# Predicted effects of mutations in a minibinder against PTS mannose transporter subunit IIAB

The target was PTS mannose transporter subunit IIAB from Clostridiaceae.

Target sequence: MEIFTRDLVVISLKASTKEDAISYLSDLLYEKKRITSSDIFFEEVMQRESEYTTGFGEGFAIPHGKTDTVIHPSLIAAKCISPIEWDAMDGNPVSFIFLIAVPDEAEGTTHLKMLSVLAENLMGDEVKEKLKSTDKEEELFNYIKGLIGGKAL

Starting binder sequence: QLVMFLLKDVFNDGERKKILVMIVIEGDDIHVDVFAQKGVKFKPVEFEPPLAEAMKSLVGKTFKVKSNYGKKLEVKFEEKDGNLVVTVREL

The predicted pose of the binder on its target:
């Protein structure tokens, strides 16, 4: 199963808090049969978040969780309707979320490669502007798929 | 597992350029990567995030890495006034 599929794109995430956003996206993974428990995955992501913010900066966050409840490694891309406070180091709220789910037994280098590809692309002003300005689900999916190369995992 | 992203703008020759440090802590294993836009000058570059409990294993460590374009760099981790001080310099 591919890590990033069109049904994991959310173009109008309605959430007012980090917790609401992560809860919604955890439920989505459960609905898509990517994880076996939304609650356990949510708690794992929140535990990781409490250690250090996943706010990348400049309006982006990359929350993630590694847990036994993950069936298939998964990437969600979500655009927020309204900015969400994320305690990012640059002080900016978040309007775009890349959520990553990996199983406990996953080789660490696999999801690290995807994290590296995402992070390096997010340094580019053109990439960030394109992500923020793209409002069609299919267009956003194809753009992100192109950034990660389809074989990044 | 803790994954940290430290992003900063630097100004080199009148241009704004970005540097990113990615730090992964998994048990006793620590992995450090540096990504930079072409032409970044490391004179050096410093980051000072607040020191969280999960970061304490970094304090006192030094890593030699190659950037995404092959430049040899040193990444040093120190503690100062409740902050993690991360210094990236050219070797």
């Amino acid at each position: 199963m591919e890590i990033f599929t069109r049904d994991l794109v959310v173009i109008s995430l309605k959430a007012s808090t980090k917790e609401d956003a992560i809860s919604y996206l955890s439920d989505l993974l459960y609905e898509k049969k990517r994880i076996t428990s939304s609650d356990i995955f949510f708690e794992e992501v929140m535990q990781r978040e409490s250690e250090y913010t996943t706010g990348f900066g400049e309006g982006f966050a990359i929350p993630h969780g590694k847990t036994d409840t993950v069936i298939h490694p998964s990437l969600i891309a979500a655009k927020c309707i309204s900015p969400i406070e994320w305690d990012a180091m640059d002080g900016n709220p978040v309007s775009f979320i890349f959520l990553i789910a990996v199983p406990d037994e996953a080789e660490g280098t696999t999801h690290l490669k995807m994290l590296s590809v995402l992070a390096e692309n997010l340094m580019g002003d053109e990439v960030k502007e394109k992500l923020k300005s793209t409002d069609k689900e299919e267009e956003l999916f194809n753009y992100i798929k192109g950034l990660i190369g389809g074989k990044a995992l | 597992q803790l994954v940290m992203f430290l992003l900063k703008d630097v100004f080199n020759d009148g241009e704004r350029k970005k540097i990113l440090v990615m730090i992964v802590i998994e048990g006793d294993d620590i992995h450090v990567d540096v990504f930079a836009q072409k032409g970044v000058k490391f004179k050096p570059v410093e980051f000072e995030p607040p020191l969280a409990e999960a970061m304490k294993s970094l304090v006192g460590k030094t890593f030699k890495v190659k950037s995404n374009y092959g430049k040899k760099l040193e990444v040093k981790f120190e503690e100062k006034d409740g902050n993690l001080v991360v210094t990236v310099r050219e070797l």

All structures and binding effects described here were computed, not measured, and may be wrong.

## V3N and K18I

Against the running best, here the starting design, V3N with K18I was predicted to leave a much poorer binder. Binder Val3, on the first strand, had packed against the target's His64 and Leu115. Lys18, on the second strand, had formed a salt bridge with target Glu58 and packed on Met123, although it also lay near the like-charged Lys128. Neither Asn3 nor Ile18 could be placed reliably in the model, so the contacts offer no explanation. The starting design remained the running best.

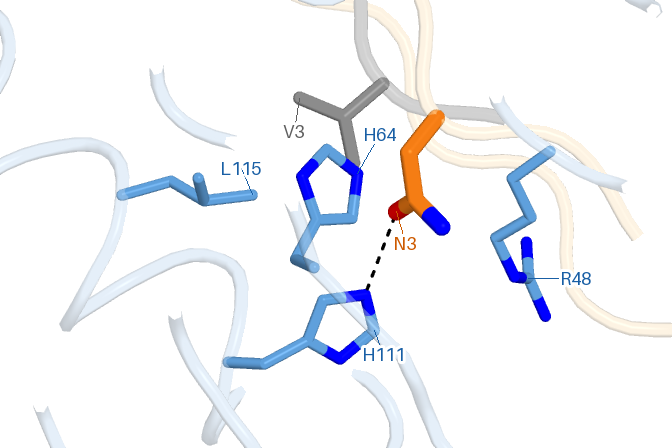
Close-up of V3N, with the old side chain in gray, the new one in orange and target residues Arg48, His64, His111 and Leu115 in blue. Each close-up shows one of several predicted models, with close polar atoms joined by dashes; the description keeps to bonds found in a majority of the models.

## L7Y and K18E

When L7Y and K18E were applied to the starting design, contact with the target was predicted to weaken. Binder Leu7 had packed on target Glu58; Tyr7 instead packed on Phe56, Gly57 and Asp90. Glu18 gained a salt bridge with target Lys128 and a hydrogen bond to the backbone of Gly124, but exchanged the attraction to Glu58 for repulsion from Glu58 and Asp125. That charge conflict may have contributed, though the two mutations were not separated. Neither was carried forward.

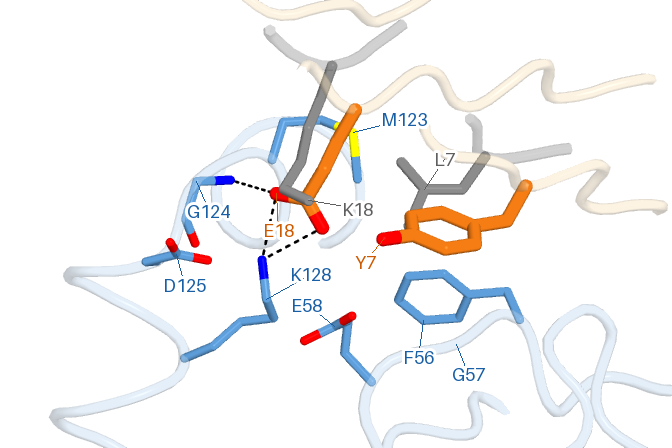
Close-up of L7Y and K18E, with target residues Phe56, Gly57, Glu58, Met123, Gly124, Asp125 and Lys128.

## L20F and E26L

The L20F and E26L change was predicted to hurt binding badly. On the second strand, binder Leu20 had packed on the target's Phe56, Ala119 and Met123, and Phe20 retained all three contacts. Glu26 had formed a salt bridge with target Lys66, whereas Leu26 made only faint contact with Lys66, His111 and Leu112. The larger ring at position 20 may have fitted less well, but the contacts do not account for the size of the loss. The starting design was kept.

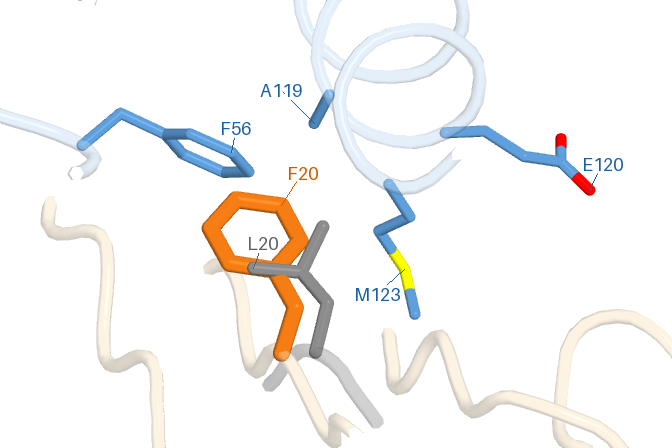
Close-up of L20F, with target residues Phe56, Ala119, Glu120 and Met123.

## L20Y and D33S

The binder bearing L20Y and D33S was predicted to stick to the target far worse than the running best. Tyr20 still packed on target Phe56 and Met123 but lost Ala119. On the third strand, Asp33 had only grazed target Ser116, and Ser33 made no lasting contact. Elsewhere, binder Lys18 lost its packing on Met123. A plausible reason is that the bulkier, more polar tyrosine suited this largely apolar site less well than leucine. The starting design again stood.

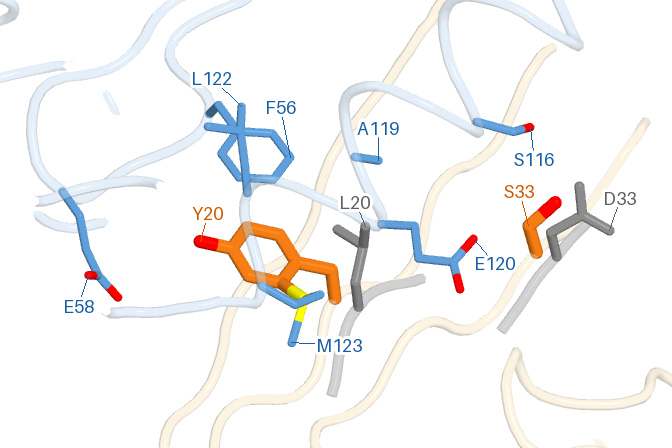
Close-up of L20Y and D33S, with target residues Phe56, Glu58, Ser116, Ala119, Glu120, Leu122 and Met123.

## E26G and A36M

Against the running best, E26G with A36M was predicted to leave binding about unchanged. Gly26 has no side chain with which to replace the salt bridge from binder Glu26 to target Lys66. On the third strand, Met36 touched target Met123 as lightly as Ala36 had. Other contacts shifted in both directions: binder Phe5 gained packing on Leu115, while Met22 lost it. The salt bridge may therefore have contributed little on its own, unless A36M compensated for its loss. Neither mutation was adopted.

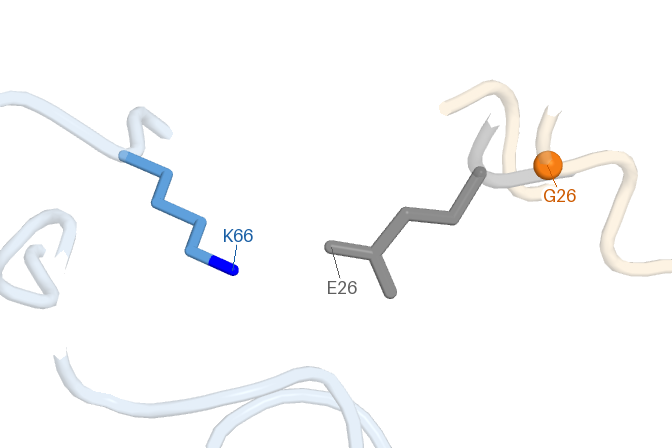
Close-up of E26G, with target residue Lys66.

## Q1M and E78S

When Q1M and E78S were applied to the starting design, contact with the target was predicted to strengthen. At the binder's first residue, Gln1 had packed on target His111 and hydrogen-bonded to it, with a further backbone hydrogen bond to Arg48. Met1 gave up those hydrogen bonds and packed on both His64 and His111. Position 78, on the sixth strand, touched nothing on the target before or after. Elsewhere, the backbone of binder Val3 gained a hydrogen bond to His64, and Glu26 gained one to His111. The apolar methionine may have suited the packing surface better, though E78S was not tested alone. Both mutations were carried forward in the new running best.

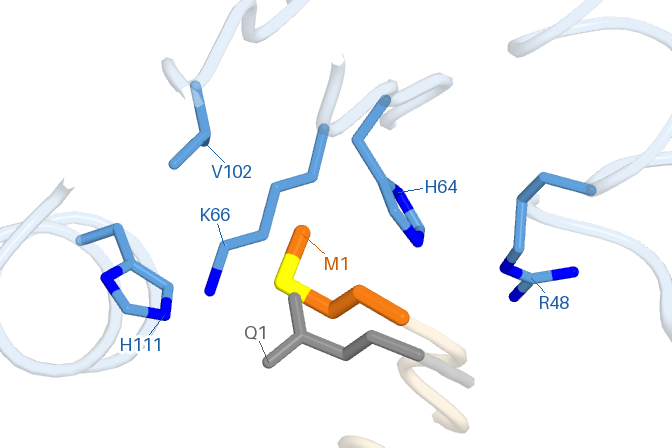
Close-up of Q1M, with target residues Arg48, His64, Lys66, Val102 and His111.

## F35R and M55V

The F35R and M55V change, made on the design carrying Q1M and E78S, was predicted to hurt binding. Phe35, on the third strand, had packed on the target's Ser116, Glu120 and Met123. Arg35 formed a salt bridge with Glu120 but lost Ser116 and Met123. In the first helix, Val55 kept the packing of Met55 on target Tyr52. The new charge pair probably did not repay the lost apolar contact with Met123. The running best was unchanged.

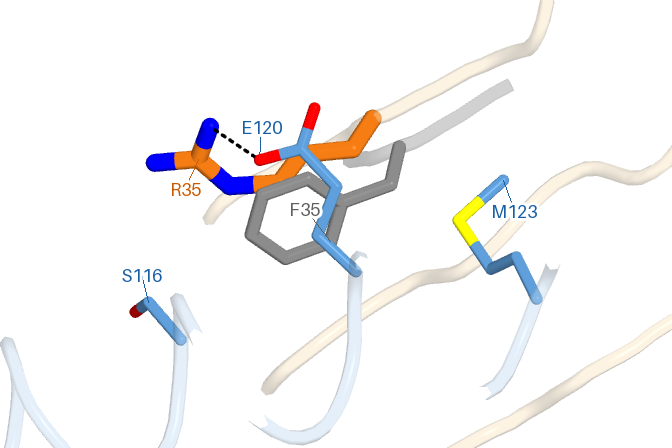
Close-up of F35R, with target residues Ser116, Glu120 and Met123.

## V3W and M22F

The binder bearing V3W and M22F was predicted to stick to the target far worse than the running best. Trp3 still packed on target His64 and Leu115 and added Ile100, but the backbone hydrogen bond to His64 was lost. On the second strand, Met22 had packed on target Leu115 and Ser116; Phe22 kept only Leu115. Both new side chains are large aromatics, and their bulk may have disturbed a close fit. Their separate effects are unknown, and neither was retained.

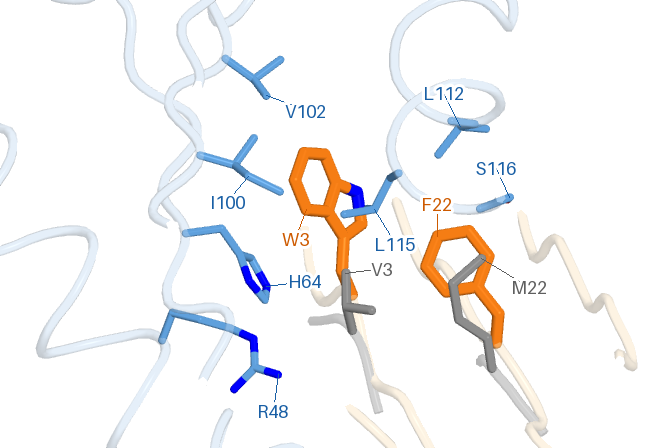
Close-up of V3W and M22F, with target residues Arg48, His64, Ile100, Val102, Leu112, Leu115 and Ser116.

## M22E and D33N

Against the running best, M22E with D33N was predicted to leave a poorer binder. Glu22 packed on target Ser116 and hydrogen-bonded to it, but lost the packing of Met22 on Leu115. Asp33, which in this background hydrogen-bonded to Ser116, gave way to an asparagine without lasting contact. A charged side chain beside an apolar leucine is a likely liability, although the loss at position 33 may also have mattered. The design with Q1M and E78S remained the running best.

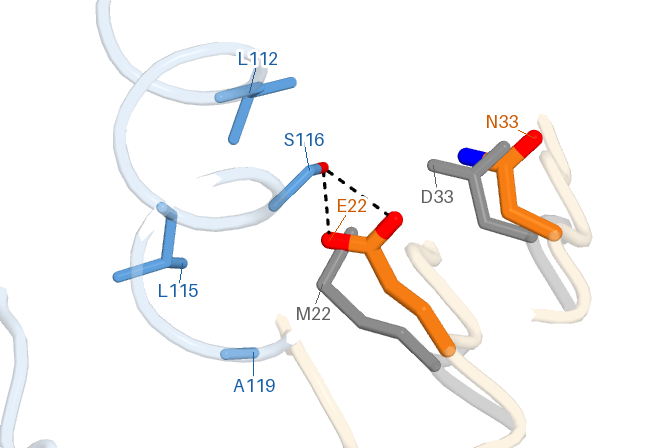
Close-up of M22E and D33N, with target residues Leu112, Leu115, Ser116 and Ala119.

## M1T and M4F

When M1T and M4F were applied to the running best, contact with the target was predicted to weaken greatly. Thr1 lost the packing of Met1 on target His64 and His111 and only brushed Arg48. On the first strand, Phe4 packed on target Tyr52, just as Met4 had. Binder Val3 also lost its packing on His64, and Glu26 its hydrogen bond to His111. The smaller threonine probably could not fill the space methionine had occupied, but M4F cannot be excluded as a cause. Neither was kept.

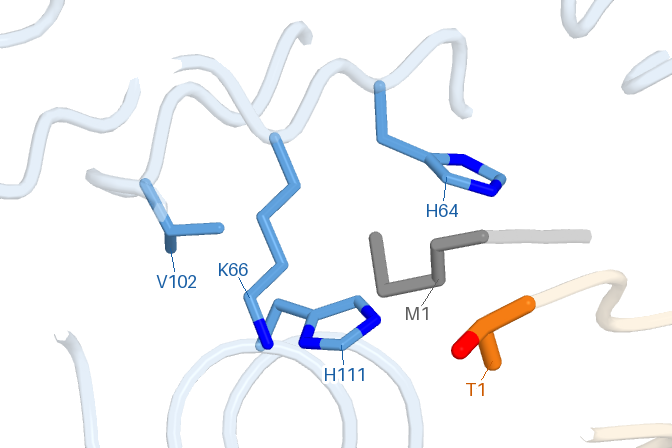
Close-up of M1T, with target residues His64, Lys66, Val102 and His111.

## M1H and M4Y

The M1H and M4Y change was predicted to hurt binding badly. His1 packed on the target's Lys66, Val102 and His111, although it lost His64, and Tyr4 preserved the contact with Tyr52. Binder Phe35 no longer packed on Met123. With so much contact retained, the modelled interface does not explain a loss of this size, nor show which mutation caused it. The running best stayed in place.

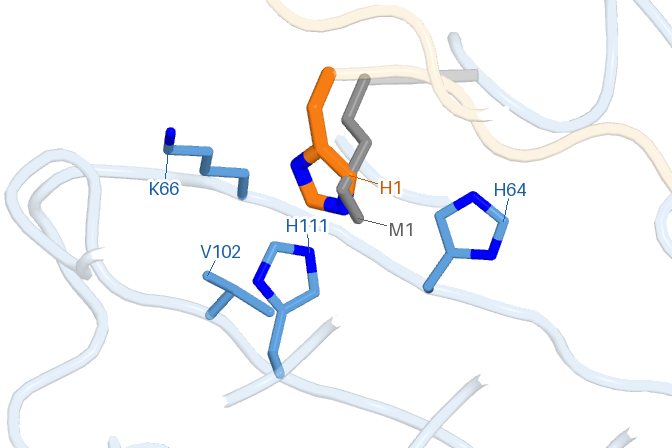
Close-up of M1H, with target residues His64, Lys66, Val102 and His111.

## K18I and V24Y

The binder bearing K18I and V24Y was predicted to stick to the target far worse than the running best. Lys18 had paired with target Glu58 and packed on Met123, while Val24, further along the same strand, had packed on Leu112. Neither Ile18 nor Tyr24 could be positioned with confidence, so there are no new contacts to interpret. Both mutations were dropped.

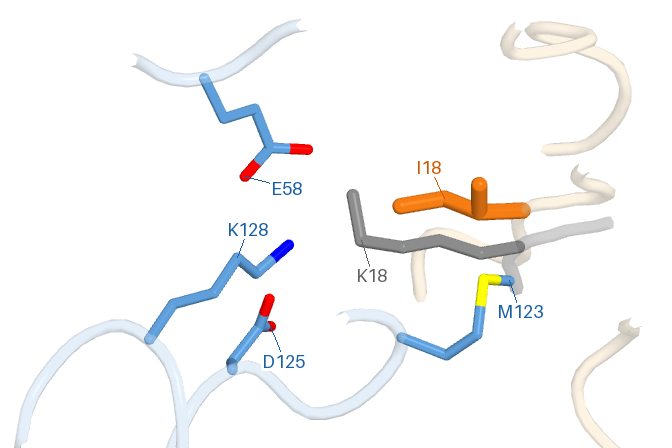
Close-up of K18I, with target residues Glu58, Met123, Asp125 and Lys128.

## L7I and D33E

Against the running best, L7I with D33E was predicted to leave a better binder. In this background, Leu7 had only skimmed target Phe56, Glu58 and Met123, whereas Ile7 packed on Phe56. Glu33 preserved the hydrogen bond of Asp33 to target Ser116. Each replacement kept the character of its site, apolar at 7 and acidic at 33, and the firmer packing on Phe56 may have helped. The contacts changed little, however, and the two contributions were not isolated. Both mutations joined Q1M and E78S in the new running best.

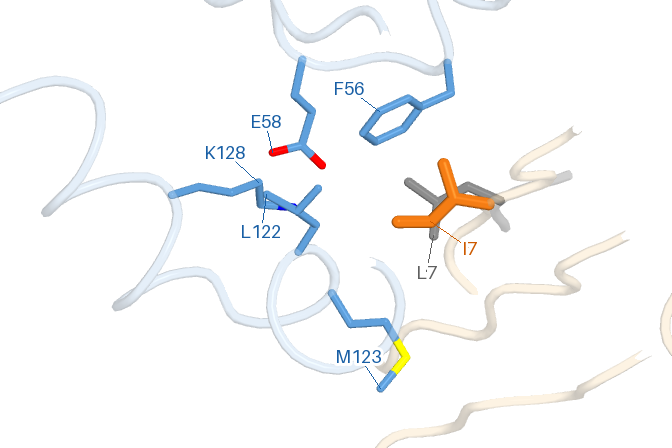
Close-up of L7I, with target residues Phe56, Glu58, Leu122, Met123 and Lys128.

## K18L and E53P

When K18L and E53P were applied to this new running best, contact with the target was predicted to weaken. Leu18 lost the salt bridge to target Glu58 and touched Glu58, Met123 and Lys128 only lightly. In the first helix, Glu53 had barely met target Glu51, and Pro53 made no lasting contact. An apolar side chain among charged target residues is a plausible weakness, but E53P may have contributed. Neither was carried forward.

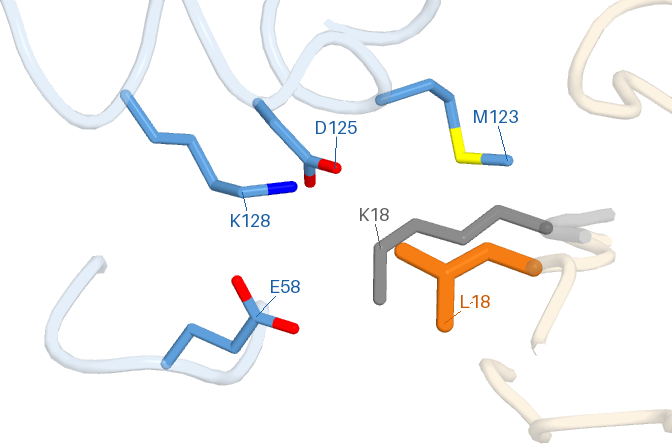
Close-up of K18L, with target residues Glu58, Met123, Asp125 and Lys128.

## K18S and K72E

The K18S and K72E change was predicted to be roughly neutral for binding. Ser18 gave up the salt bridge with target Glu58 and the nearby like charge of Lys128, keeping only a light touch on Met123. Position 72, on the sixth strand, had no lasting target contact with either residue. Losing an attraction and a repulsion together may have roughly balanced out. The running best was retained.

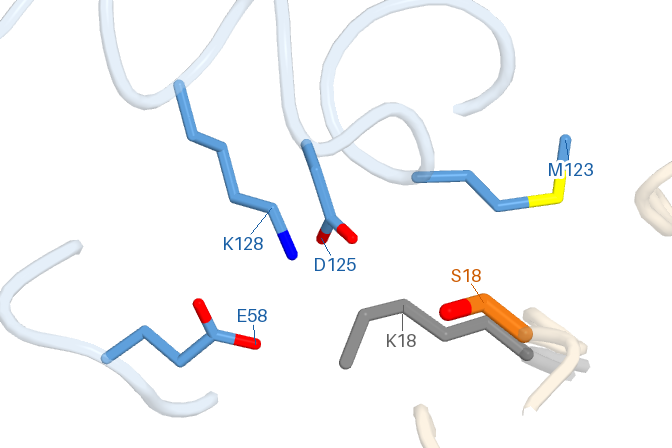
Close-up of K18S, with target residues Glu58, Met123, Asp125 and Lys128.

## M22A and A54V

The binder bearing M22A and A54V was predicted to stick to the target far worse than the running best. Ala22 lost the packing of Met22 on target Leu115 and Ser116 altogether. In the first helix, Val54 packed on target Glu51, which Ala54 had scarcely touched. The small alanine probably left the site at position 22 unfilled, and the added contact at 54 did not make up for it. Neither mutation was adopted.

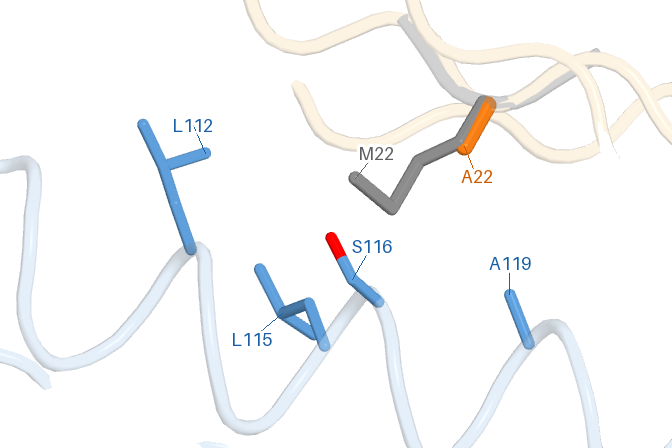
Close-up of M22A, with target residues Leu112, Leu115, Ser116 and Ala119.

## Final design

The overall best was the starting design with Q1M, E78S, L7I and D33E, predicted to bind far better than the start.

Final binder sequence: MLVMFLIKDVFNDGERKKILVMIVIEGDDIHVEVFAQKGVKFKPVEFEPPLAEAMKSLVGKTFKVKSNYGKKLEVKFSEKDGNLVVTVREL

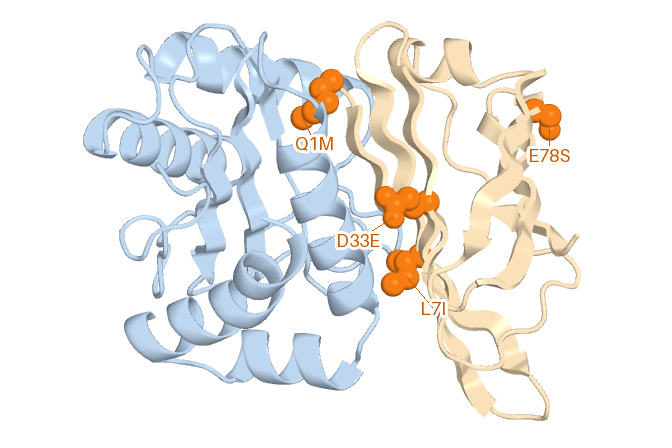
The whole final complex, with the target in pale blue, the binder in pale orange and the side chains that differ from the start as orange spheres.

## What this target wants from a binder

The predictions favored an apolar core on the binder's first three strands. Methionine at position 1 packed near target His64, Lys66 and Val102, and the threonine and histidine designs both fared far worse, though each also changed Met4. Valine at 3, leucine at 20, methionine at 22 and phenylalanine at 35 were the best residues tried at their positions. They faced a surface that included target His64, Leu115, Ala119 and Met123. At position 22, larger, charged and smaller replacements all appeared in poorer designs, so medium size and apolar character seem to matter together. Isoleucine at 7, packing on target Phe56, was part of the best design.

Polar groups appeared useful at particular places. An acid at 33 could hydrogen-bond to target Ser116, and glutamate there was part of the best design. Lysine at 18 paired with target Glu58, yet serine was about as good; isoleucine, leucine and glutamate there all came in poorer designs. Glutamate at 26 paired with target Lys66, but its value is uncertain because the glycine design was predicted to be about equal.

The predictions therefore advise against bulky aromatics at 3, 20 and 22, charge at 22 or 35, and apolar or acidic residues at 18. As nearly all these mutations were tested in pairs, these remain tendencies rather than isolated effects.